# Nanobody substitutions against a universal stress protein

Target, a universal stress protein from Actinomycetes: MNPTGPVLVGIDSSENAKSALRWAAGYARHVGVDVEAVIAWDVPATYGYAMVTTPDPPEYEEFAAAALRSTVLEVLGEDAAVVQRTVRGHPAQVLVEATWVASLLVVGSRGHGSWGAALLGSVSQHCVQQAHCPVVVIPHGVTA

Starting nanobody, numbered sequentially along its chain: EVQLVESGGGLVQAGGSLRLSCVASGITISNSILAWYRQPPGNERDWVATILGERTAYADSVKGRFTVSRDNAKNTLYLQMNSLEPEDTATYYCWDTYDRIWGQGTLVTVSS

Co-folded model of the target and the binder:
């Protein structure tokens, strides 16, 4: 853990992640630390011969960067003082490892594609159990 | 195929310095979370340092003495180790969060 490090926010284009970003930005401004928004990206696994039109890794990063930029713009507007990071890897592993350099991790309770009666999606559950700094979980369905 | 190759280890007197390198292939380190770990003889691997972008963090036992850095153009992670102590004797490994793989390690021996 880095007590003077940034507040990290996990982003996956979900409405829950937008609520997490909004909360994190308000908190970070109040306590006077930086905010860093992190999106994890990866290339799909190839099964057999079929990946004829799959974008190259730099294109996947660009897609993730665009999604992150759009989310930050939508939630916080232009000129928001938020560092935007694209990190290659599985979302849960990326966020957990990033907590070594952070003072706080903020995530939604559920991520992209998650739905159902479960209290936490797999990514948020992994972060709560394995993070190297405190974790704030923003509940699904909470709006600002 | 992702590979991590550590180098720069050796025998050094207490108080001395070494710079370790980890050359990565198959990944681009600028968009990865990378770390150094070490395994003292007969013990478990211990976390030493992590780097994400310009952010770094260090284990308490090495703060102020060790510096992690990277050169994106050379796809290389570094660990500058100063004021070495006999307790720093270990095999040092770099680690990549994406593939969860280790390099082969490089041995550092600090003599008193």
């Amino acid at each position: 853990m880095n007590p003077t490090g940034p507040v990290l926010v996990g982003i996956d284009s979900s409405e829950n992640a937008k609520s997490a970003l909004r909360w994190a930005a308000g908190y970070a401004r109040h306590v006077g630390v930086d905010v860093e928004a992190v999106i994890a990206w990866d290339v799909p696994a190839t099964y057999g011969y079929a990946m004829v039109t799959t974008p190259d890794p730099p294109e996947y990063e660009e897609f993730a960067a665009a999604a992150l930029r759009s989310t930050v713009l939508e939630v916080l507007g232009e000129d928001a003082a938020v560092v935007q990071r694209t990190v290659r890897g599985h979302p849960a592993q990326v966020l957990v490892e990033a907590t070594w350099v952070a003072s706080l991790l903020v995530v939604g309770s559920r991520g992209h594609g998650s739905w159902g009666a479960a209290l936490l999606g797999s990514v948020s559950q992994h972060c709560v159990q394995q993070a190297h700094c405190p974790v704030v979980v923003i509940p699904h369905g909470v709006t600002a | 195929e992702v590979q991590l190759v550590e180098s720069g280890g050796g025998l050094v007197q207490a108080g001395g310095s070494l710079r370790l390198s980890c050359v990565a292939s198959g990944i681009t380190i600028s968009n990865s979370i990378l770390a150094w770990y070490r395994q003292p003889p007969g013990n478990e691997r211990d976390w030493v340092a992590t780097i994400l972008g310009e952010r770094t963090a260090y284990a308490d036992s090495v703060k102020g003495r060790f510096t992690v850095s990277r050169d994106n153009a050379k796809n290389t992670l570094y660990l500058q180790m100063n004021s070495l102590e006999p307790e720093d004797t270990a095999t040092y490994y770099c680690w990549d969060t994406y593939d969860r793989i280790w390099g082969q390690g490089t041995l550092v021996t600090v003599s008193s």

However plausible, the structures and binding effects given here are computed predictions, not measurements.

## 1. Ser32Ala and Gly53Pro

On a quick pass, Ser32Ala with Gly53Pro seems to hurt predicted binding badly. In the parent, here the starting nanobody, CDR1 Ser32 grazes target Val87 and CDR2 Gly53 grazes target Arg85. The mutant has no reliable pose. Proline may distort CDR2, but its effect is not isolated.

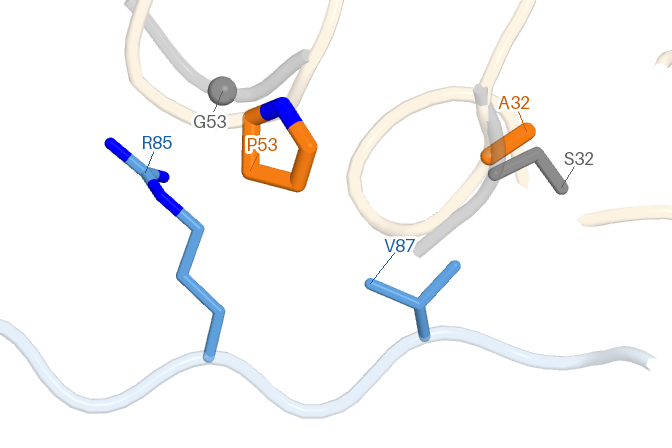
Ser32Ala and Gly53Pro overlaid on the parent's pose near target Arg85 and Val87, with old side chains gray, new ones orange and target residues blue. The close-ups each come from a single predicted structure, whose polar contacts are dashed; the text goes by what most predictions agree on, which may be fewer bonds.

## 2. Arg55Tyr and Thr97Phe

It seems that Arg55Tyr and Thr97Phe, placed in the parent, favor predicted binding. In CDR2, Tyr55 gives up arginine's salt bridges to target Asp34 and Glu36, but packs against both, hydrogen-bonds to Asp34 and removes a like charge near target Arg85. In CDR3, Phe97 keeps threonine's contacts with target Gln93 and Glu97 and adds Val94. Either change could help, and both carry forward.

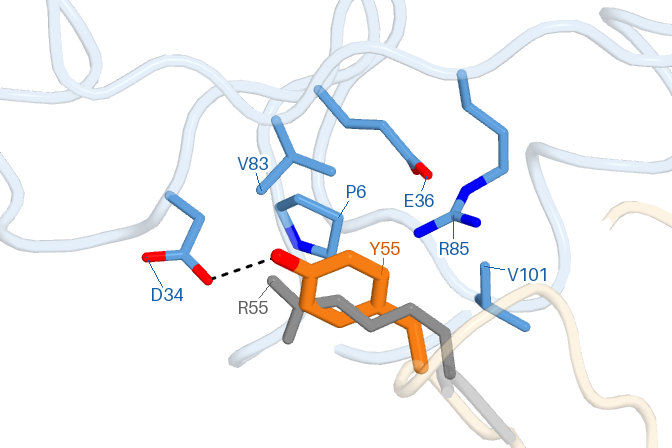
Arg55Tyr among target Pro6, Asp34, Glu36, Arg85 and Val101.

## 3. Ile33Gly and Arg100Lys

In modelled binding, the Ile33Gly and Arg100Lys mutant greatly underperforms the parent. The parent's Ile33 (CDR1) rests on target Val87, Glu97 and Ala98, while its Arg100 (CDR3) hydrogen-bonds to target Gln93. No dependable complex emerges, perhaps because glycine removes that nonpolar packing, though lysine may contribute.

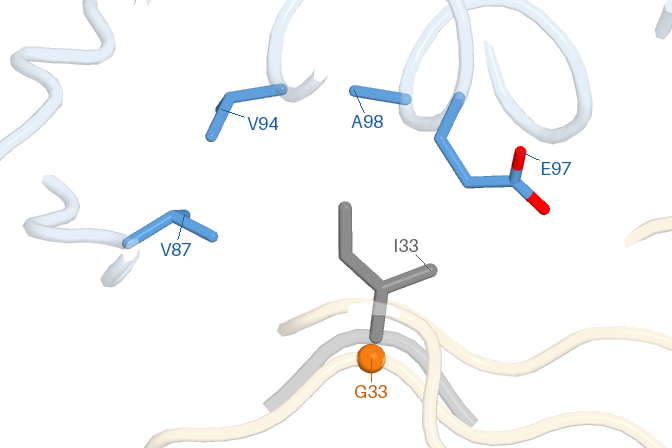
Ile33Gly overlaid on the parent's pose near target Val87, Val94, Glu97 and Ala98.

## 4. Phe97Trp and Tyr98Trp

Status of Phe97Trp with Tyr98Trp: predicted affinity sharply diminished versus the parent. In the parent's CDR3, Phe97 lies on target Gln93, Val94 and Glu97, and Tyr98 hydrogen-bonds to target Asp42 and Arg88. The mutant's placement is uncertain. Adjacent tryptophans may be too bulky, and they lack tyrosine's hydroxyl.

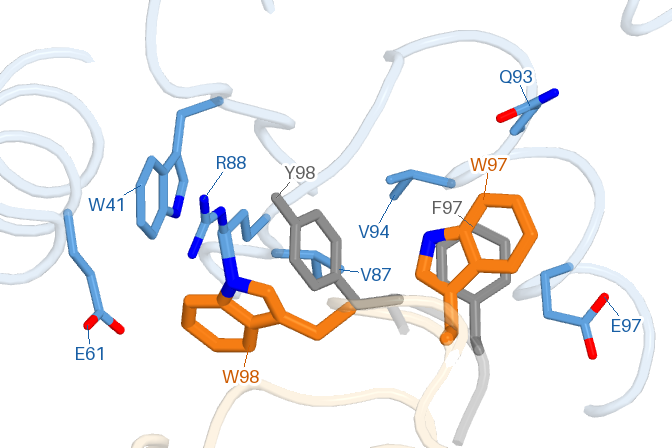
Phe97Trp and Tyr98Trp with target Trp41, Arg88, Gln93, Val94 and Glu97.

## 5. Gly53Arg and Phe97Met

The Gly53Arg and Phe97Met mutant looks like a much worse binder than the parent in the prediction. It finds no convincing pose. Arginine could be repelled by target Arg85, and flexible methionine may cover target Val94 less well than a ring does.

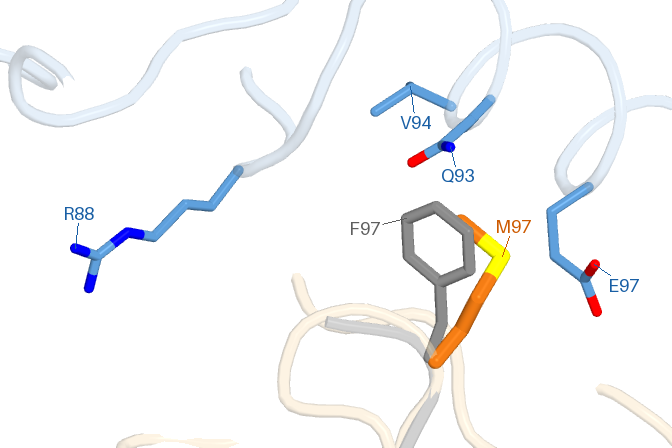
Phe97Met overlaid on the parent's pose near target Arg88, Gln93, Val94 and Glu97.

## 6. Tyr55Arg and Phe97Tyr

At first pass, Tyr55Arg with Phe97Tyr seems to hurt computed binding severely. The mutant cannot be placed reliably. Because Arg55 fits the starting interface, suspicion falls on the new Tyr97 hydroxyl near nonpolar target Val94, but losing the binder's Tyr55 ring may also matter.

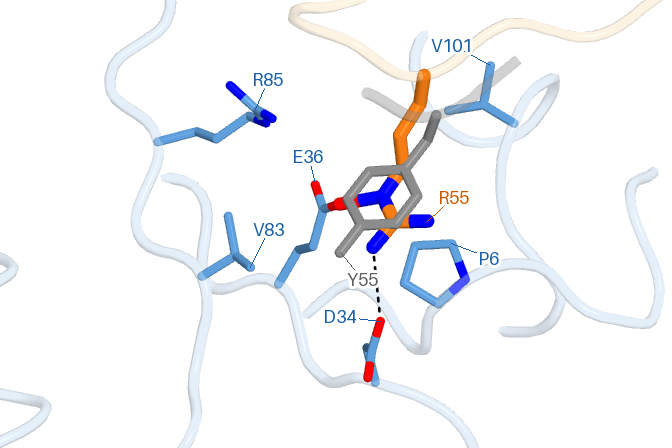
Tyr55Arg among target Pro6, Asp34, Glu36, Arg85 and Val101.

## 7. Ser30Glu and Leu52Gln

It seems that Ser30Glu and Leu52Gln, placed in the parent, are strongly unfavorable to predicted binding. CDR1 Ser30 only brushes target Arg85, whereas CDR2 Leu52 sits against target Arg85 and Val87. A polar amide may suit that spot poorly, although the paired change leaves no trustworthy pose to inspect.

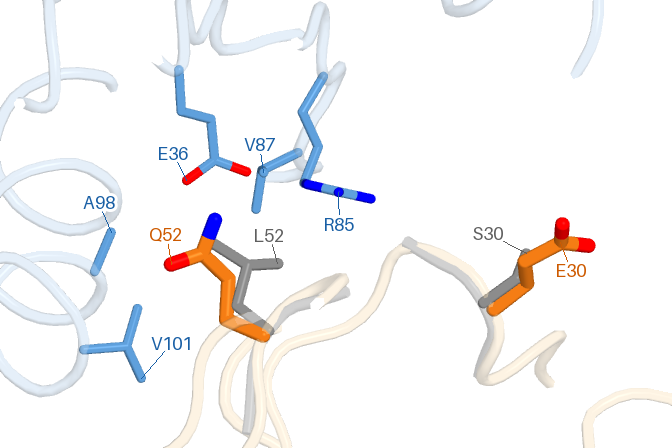
Ser30Glu and Leu52Gln overlaid on the parent's pose near target Arg85, Val87 and Ala98.

## 8. Leu52Phe and Arg100Phe

Predicted binding of the Leu52Phe and Arg100Phe mutant falls far below the parent's. Its bound arrangement is unresolved. Phe52 may crowd target Arg85 and Val87 where leucine fits, and Phe100 cannot make arginine's hydrogen bond to target Gln93.

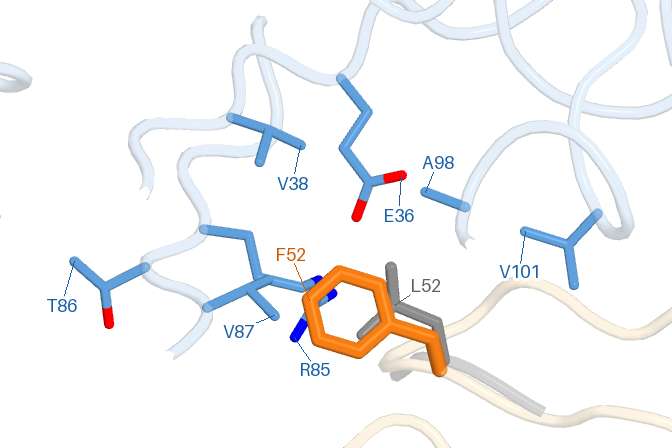
Leu52Phe overlaid on the parent's pose near target Arg85, Val87, Ala98 and Val101.

## 9. Asn31Trp and Glu54Lys

Status of Asn31Trp with Glu54Lys: predicted affinity improved over the parent. CDR1 Asn31 hydrogen-bonds to target Glu61 and Arg85. Trp31 instead spreads across target Trp41, Pro57, Pro58, Glu61 and Arg88, with a hydrogen bond between its backbone and that of Arg88. CDR2 Lys54 only skims target Asp34, Val83 and Arg85. An indole plausibly suits the aromatic and proline rings, though the charge reversal may contribute. Both substitutions carry forward.

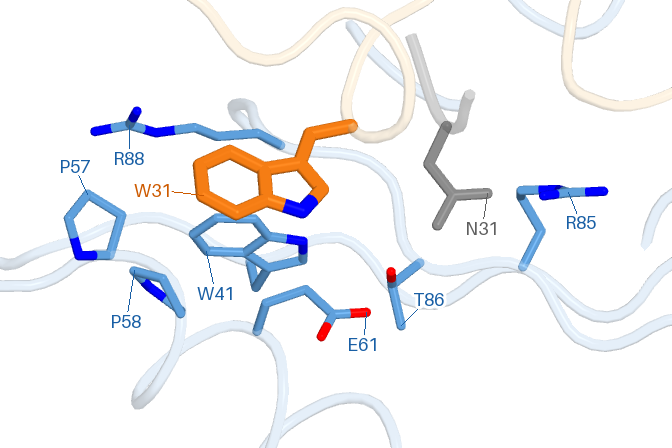
Asn31Trp with target Trp41, Pro57, Pro58, Glu61 and Arg88.

## 10. Thr50Asn

As modelled, the Thr50Asn mutant looks like a far worse binder than the parent. CDR2 Thr50 nestles against target Trp100 and Val101, and asparagine yields no credible pose. This nonpolar patch probably suits compact, methyl-bearing threonine better than an amide.

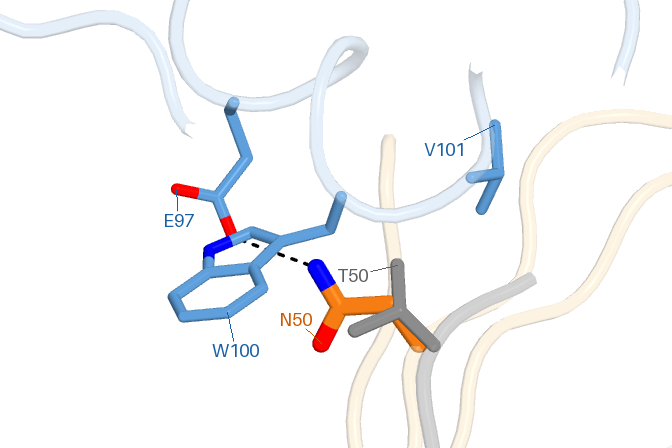
Thr50Asn beside target Glu97, Trp100 and Val101.

## 11. Thr50Ser and Phe97Gly

On a quick pass, Thr50Ser with Phe97Gly seems to hurt predicted binding greatly. Ser50 hardly reaches target Trp100 and Val101, and Gly97 retains only a glancing contact with target Gln93. Binder Ile33 picks up target Val94, while binder Tyr55 loses target Val83. Thinner packing at both substituted sites likely explains the drop.

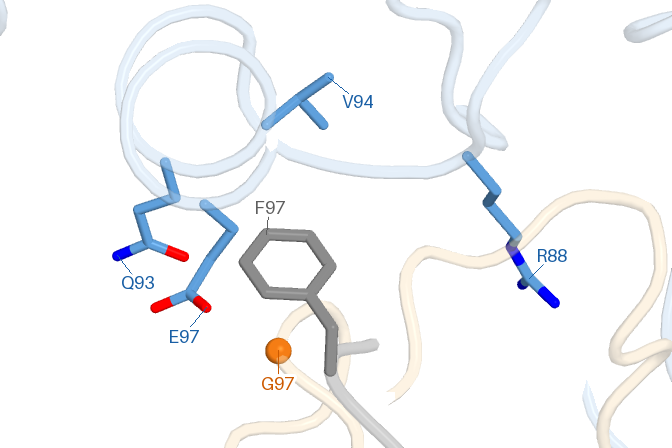
Phe97Gly beside target Arg88, Gln93, Val94 and Glu97.

## 12. Ala57Gly

It seems that Ala57Gly, placed in the parent, is favorable to predicted binding. CDR2 Ala57 leans on target Val101, whereas glycine just brushes target Asn2, Trp100 and Val101. Binder Arg100 gains a hydrogen bond to target Gln93, and binder Trp31 loses its packing against target Glu61. These contacts do not clearly explain the gain. Gly57 carries forward.

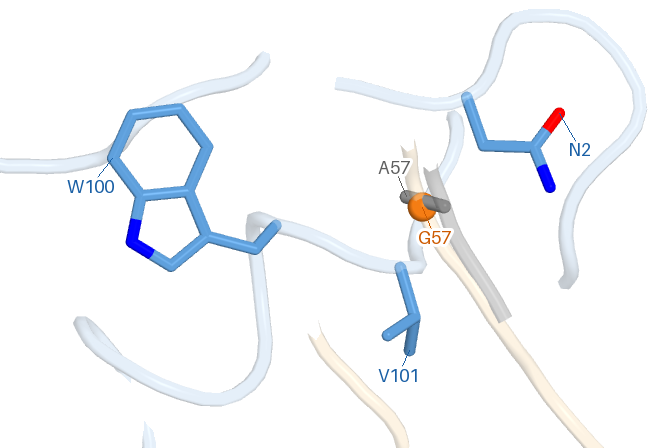
Ala57Gly near target Asn2, Trp100 and Val101.

## 13. Ile51Tyr and Arg100Phe

In computed binding, the Ile51Tyr and Arg100Phe mutant underperforms the parent by a wide margin. Neither residue at CDR2 position 51 touches the target consistently. Phe100 loses the hydrogen bond to target Gln93 without a lasting replacement, and the binder shifts. That loss, or an indirect effect of Tyr51 on the loop, could be responsible.

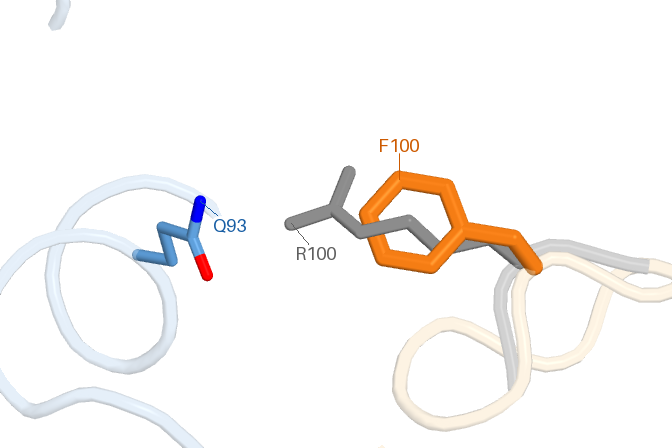
Arg100Phe with target Gln93.

## 14. Gly53Lys and Tyr55Ile

Status of Gly53Lys with Tyr55Ile: expected affinity greatly diminished versus the parent. No well-defined complex forms in the prediction. Isoleucine probably cannot match tyrosine's spread over target Pro6, Asp34, Glu36, Val83 and Val101, and lysine would add positive charge near target Arg85.

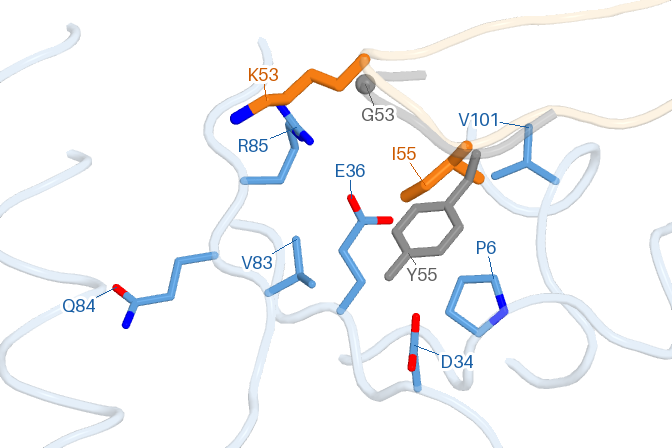
Gly53Lys and Tyr55Ile overlaid on the parent's pose near target Pro6, Asp34, Glu36 and Arg85.

## 15. Tyr55Phe

The Tyr55Phe mutant looks like neither a better nor a worse binder than the parent in the prediction. Phenylalanine keeps the same packing partners but drops the hydrogen bond to target Asp34, suggesting that the ring matters more than its hydroxyl. The parent keeps Tyr55.

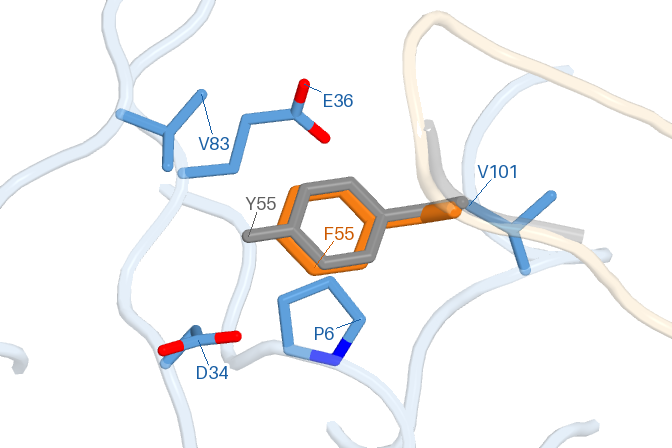
Tyr55Phe among target Pro6, Asp34, Glu36, Val83 and Val101.

## 16. Gly57Lys

At first pass, Gly57Lys seems to hurt modelled binding severely. Binder Gly57 lies close to target Asn2, Trp100 and Val101, and lysine leaves the pose undetermined. Given that glycine also outperforms alanine, there may be little room for a side chain here.

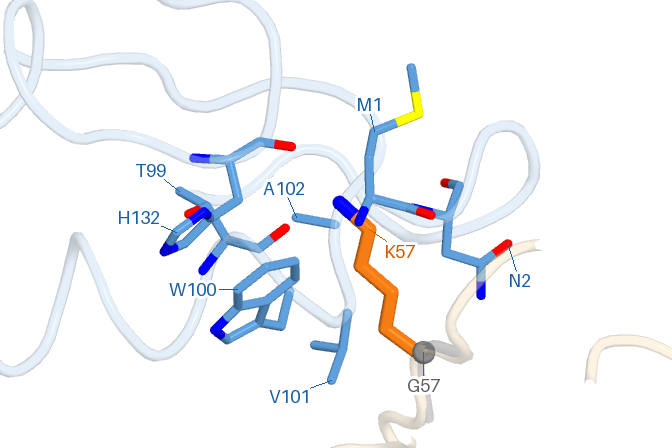
Gly57Lys overlaid on the parent's pose near target Met1, Asn2, Trp100 and Val101.

## 17. Ile33Met

It seems that Ile33Met, placed in the parent, is highly unfavorable to predicted binding. Isoleucine fits against target Val87, Glu97 and Ala98, while methionine gives no dependable pose. Both are hydrophobic, so the shorter, branched shape appears to matter.

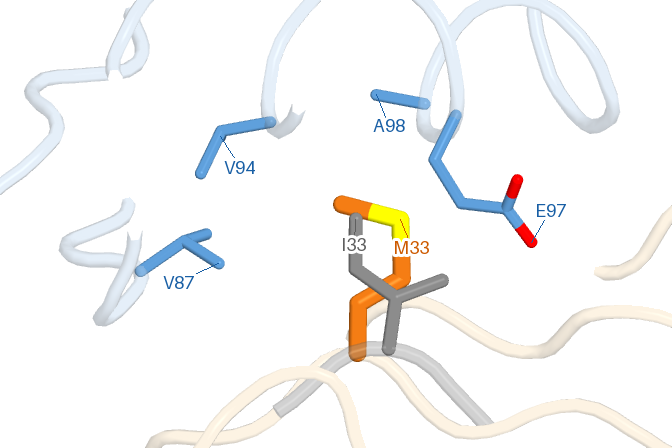
Ile33Met beside target Val87, Val94, Glu97 and Ala98.

## 18. Trp31Asp and Gly53Arg

Predicted binding of the Trp31Asp and Gly53Arg mutant falls far short of the parent's. In a shifted pose, Asp31 trades tryptophan's broad packing for a backbone hydrogen bond to target Arg85. Arg53 forms salt bridges with target Asp34 and Glu36 but sits near the like-charged Arg85, and binder Ile33 comes away from target Val87, Glu97 and Ala98. The new polar contacts apparently cannot offset the lost packing.

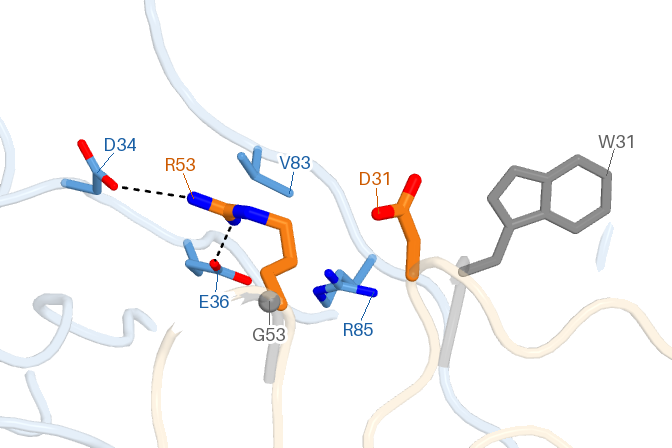
Trp31Asp and Gly53Arg near target Asp34, Glu36, Val83 and Arg85, with the parent overlaid on the mutant's pose.

## The resulting design and what the target wants

The best design overall is mutant 12, which carries Asn31Trp, Glu54Lys, Arg55Tyr, Ala57Gly and Thr97Phe. It is predicted to bind far better than the starting nanobody, through a confidently modelled interface.

Final sequence: EVQLVESGGGLVQAGGSLRLSCVASGITISWSILAWYRQPPGNERDWVATILGKYTGYADSVKGRFTVSRDNAKNTLYLQMNSLEPEDTATYYCWDFYDRIWGQGTLVTVSS

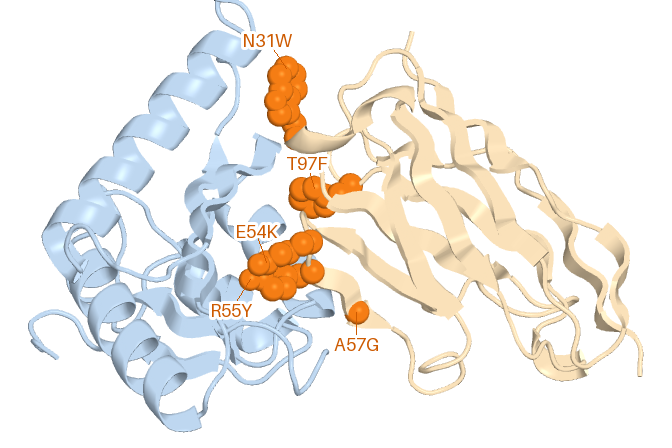
The whole final complex, with the target pale blue, the binder pale orange and side chains that differ from the start as orange spheres.

The predictions favor aromatic packing at three binder positions, although each ring arrives alongside another substitution. They favor tryptophan at 31 against target Trp41, Pro57 and Pro58, tyrosine or phenylalanine at 55 over target Pro6 and Val101, and phenylalanine at 97 on target Val94.

Compact, branched side chains suit the nonpolar surface of target Val87, Ala98, Trp100 and Val101. Single substitutions support binder Ile33 and Thr50, with less direct evidence for Leu52, and framework Trp47 adds contact with target Trp100. Glycine is preferred at binder position 57. The best design also keeps hydrogen bonds from its Tyr98 to target Asp42 and Arg88, and from its Arg100 to target Gln93.

In the binder, the predictions disfavor methionine at 33, asparagine at 50, lysine at 57 and trading packing for salt bridges. Every mutant that replaces Gly53, Phe97 or Arg100 also fares far worse, though always with a second substitution present.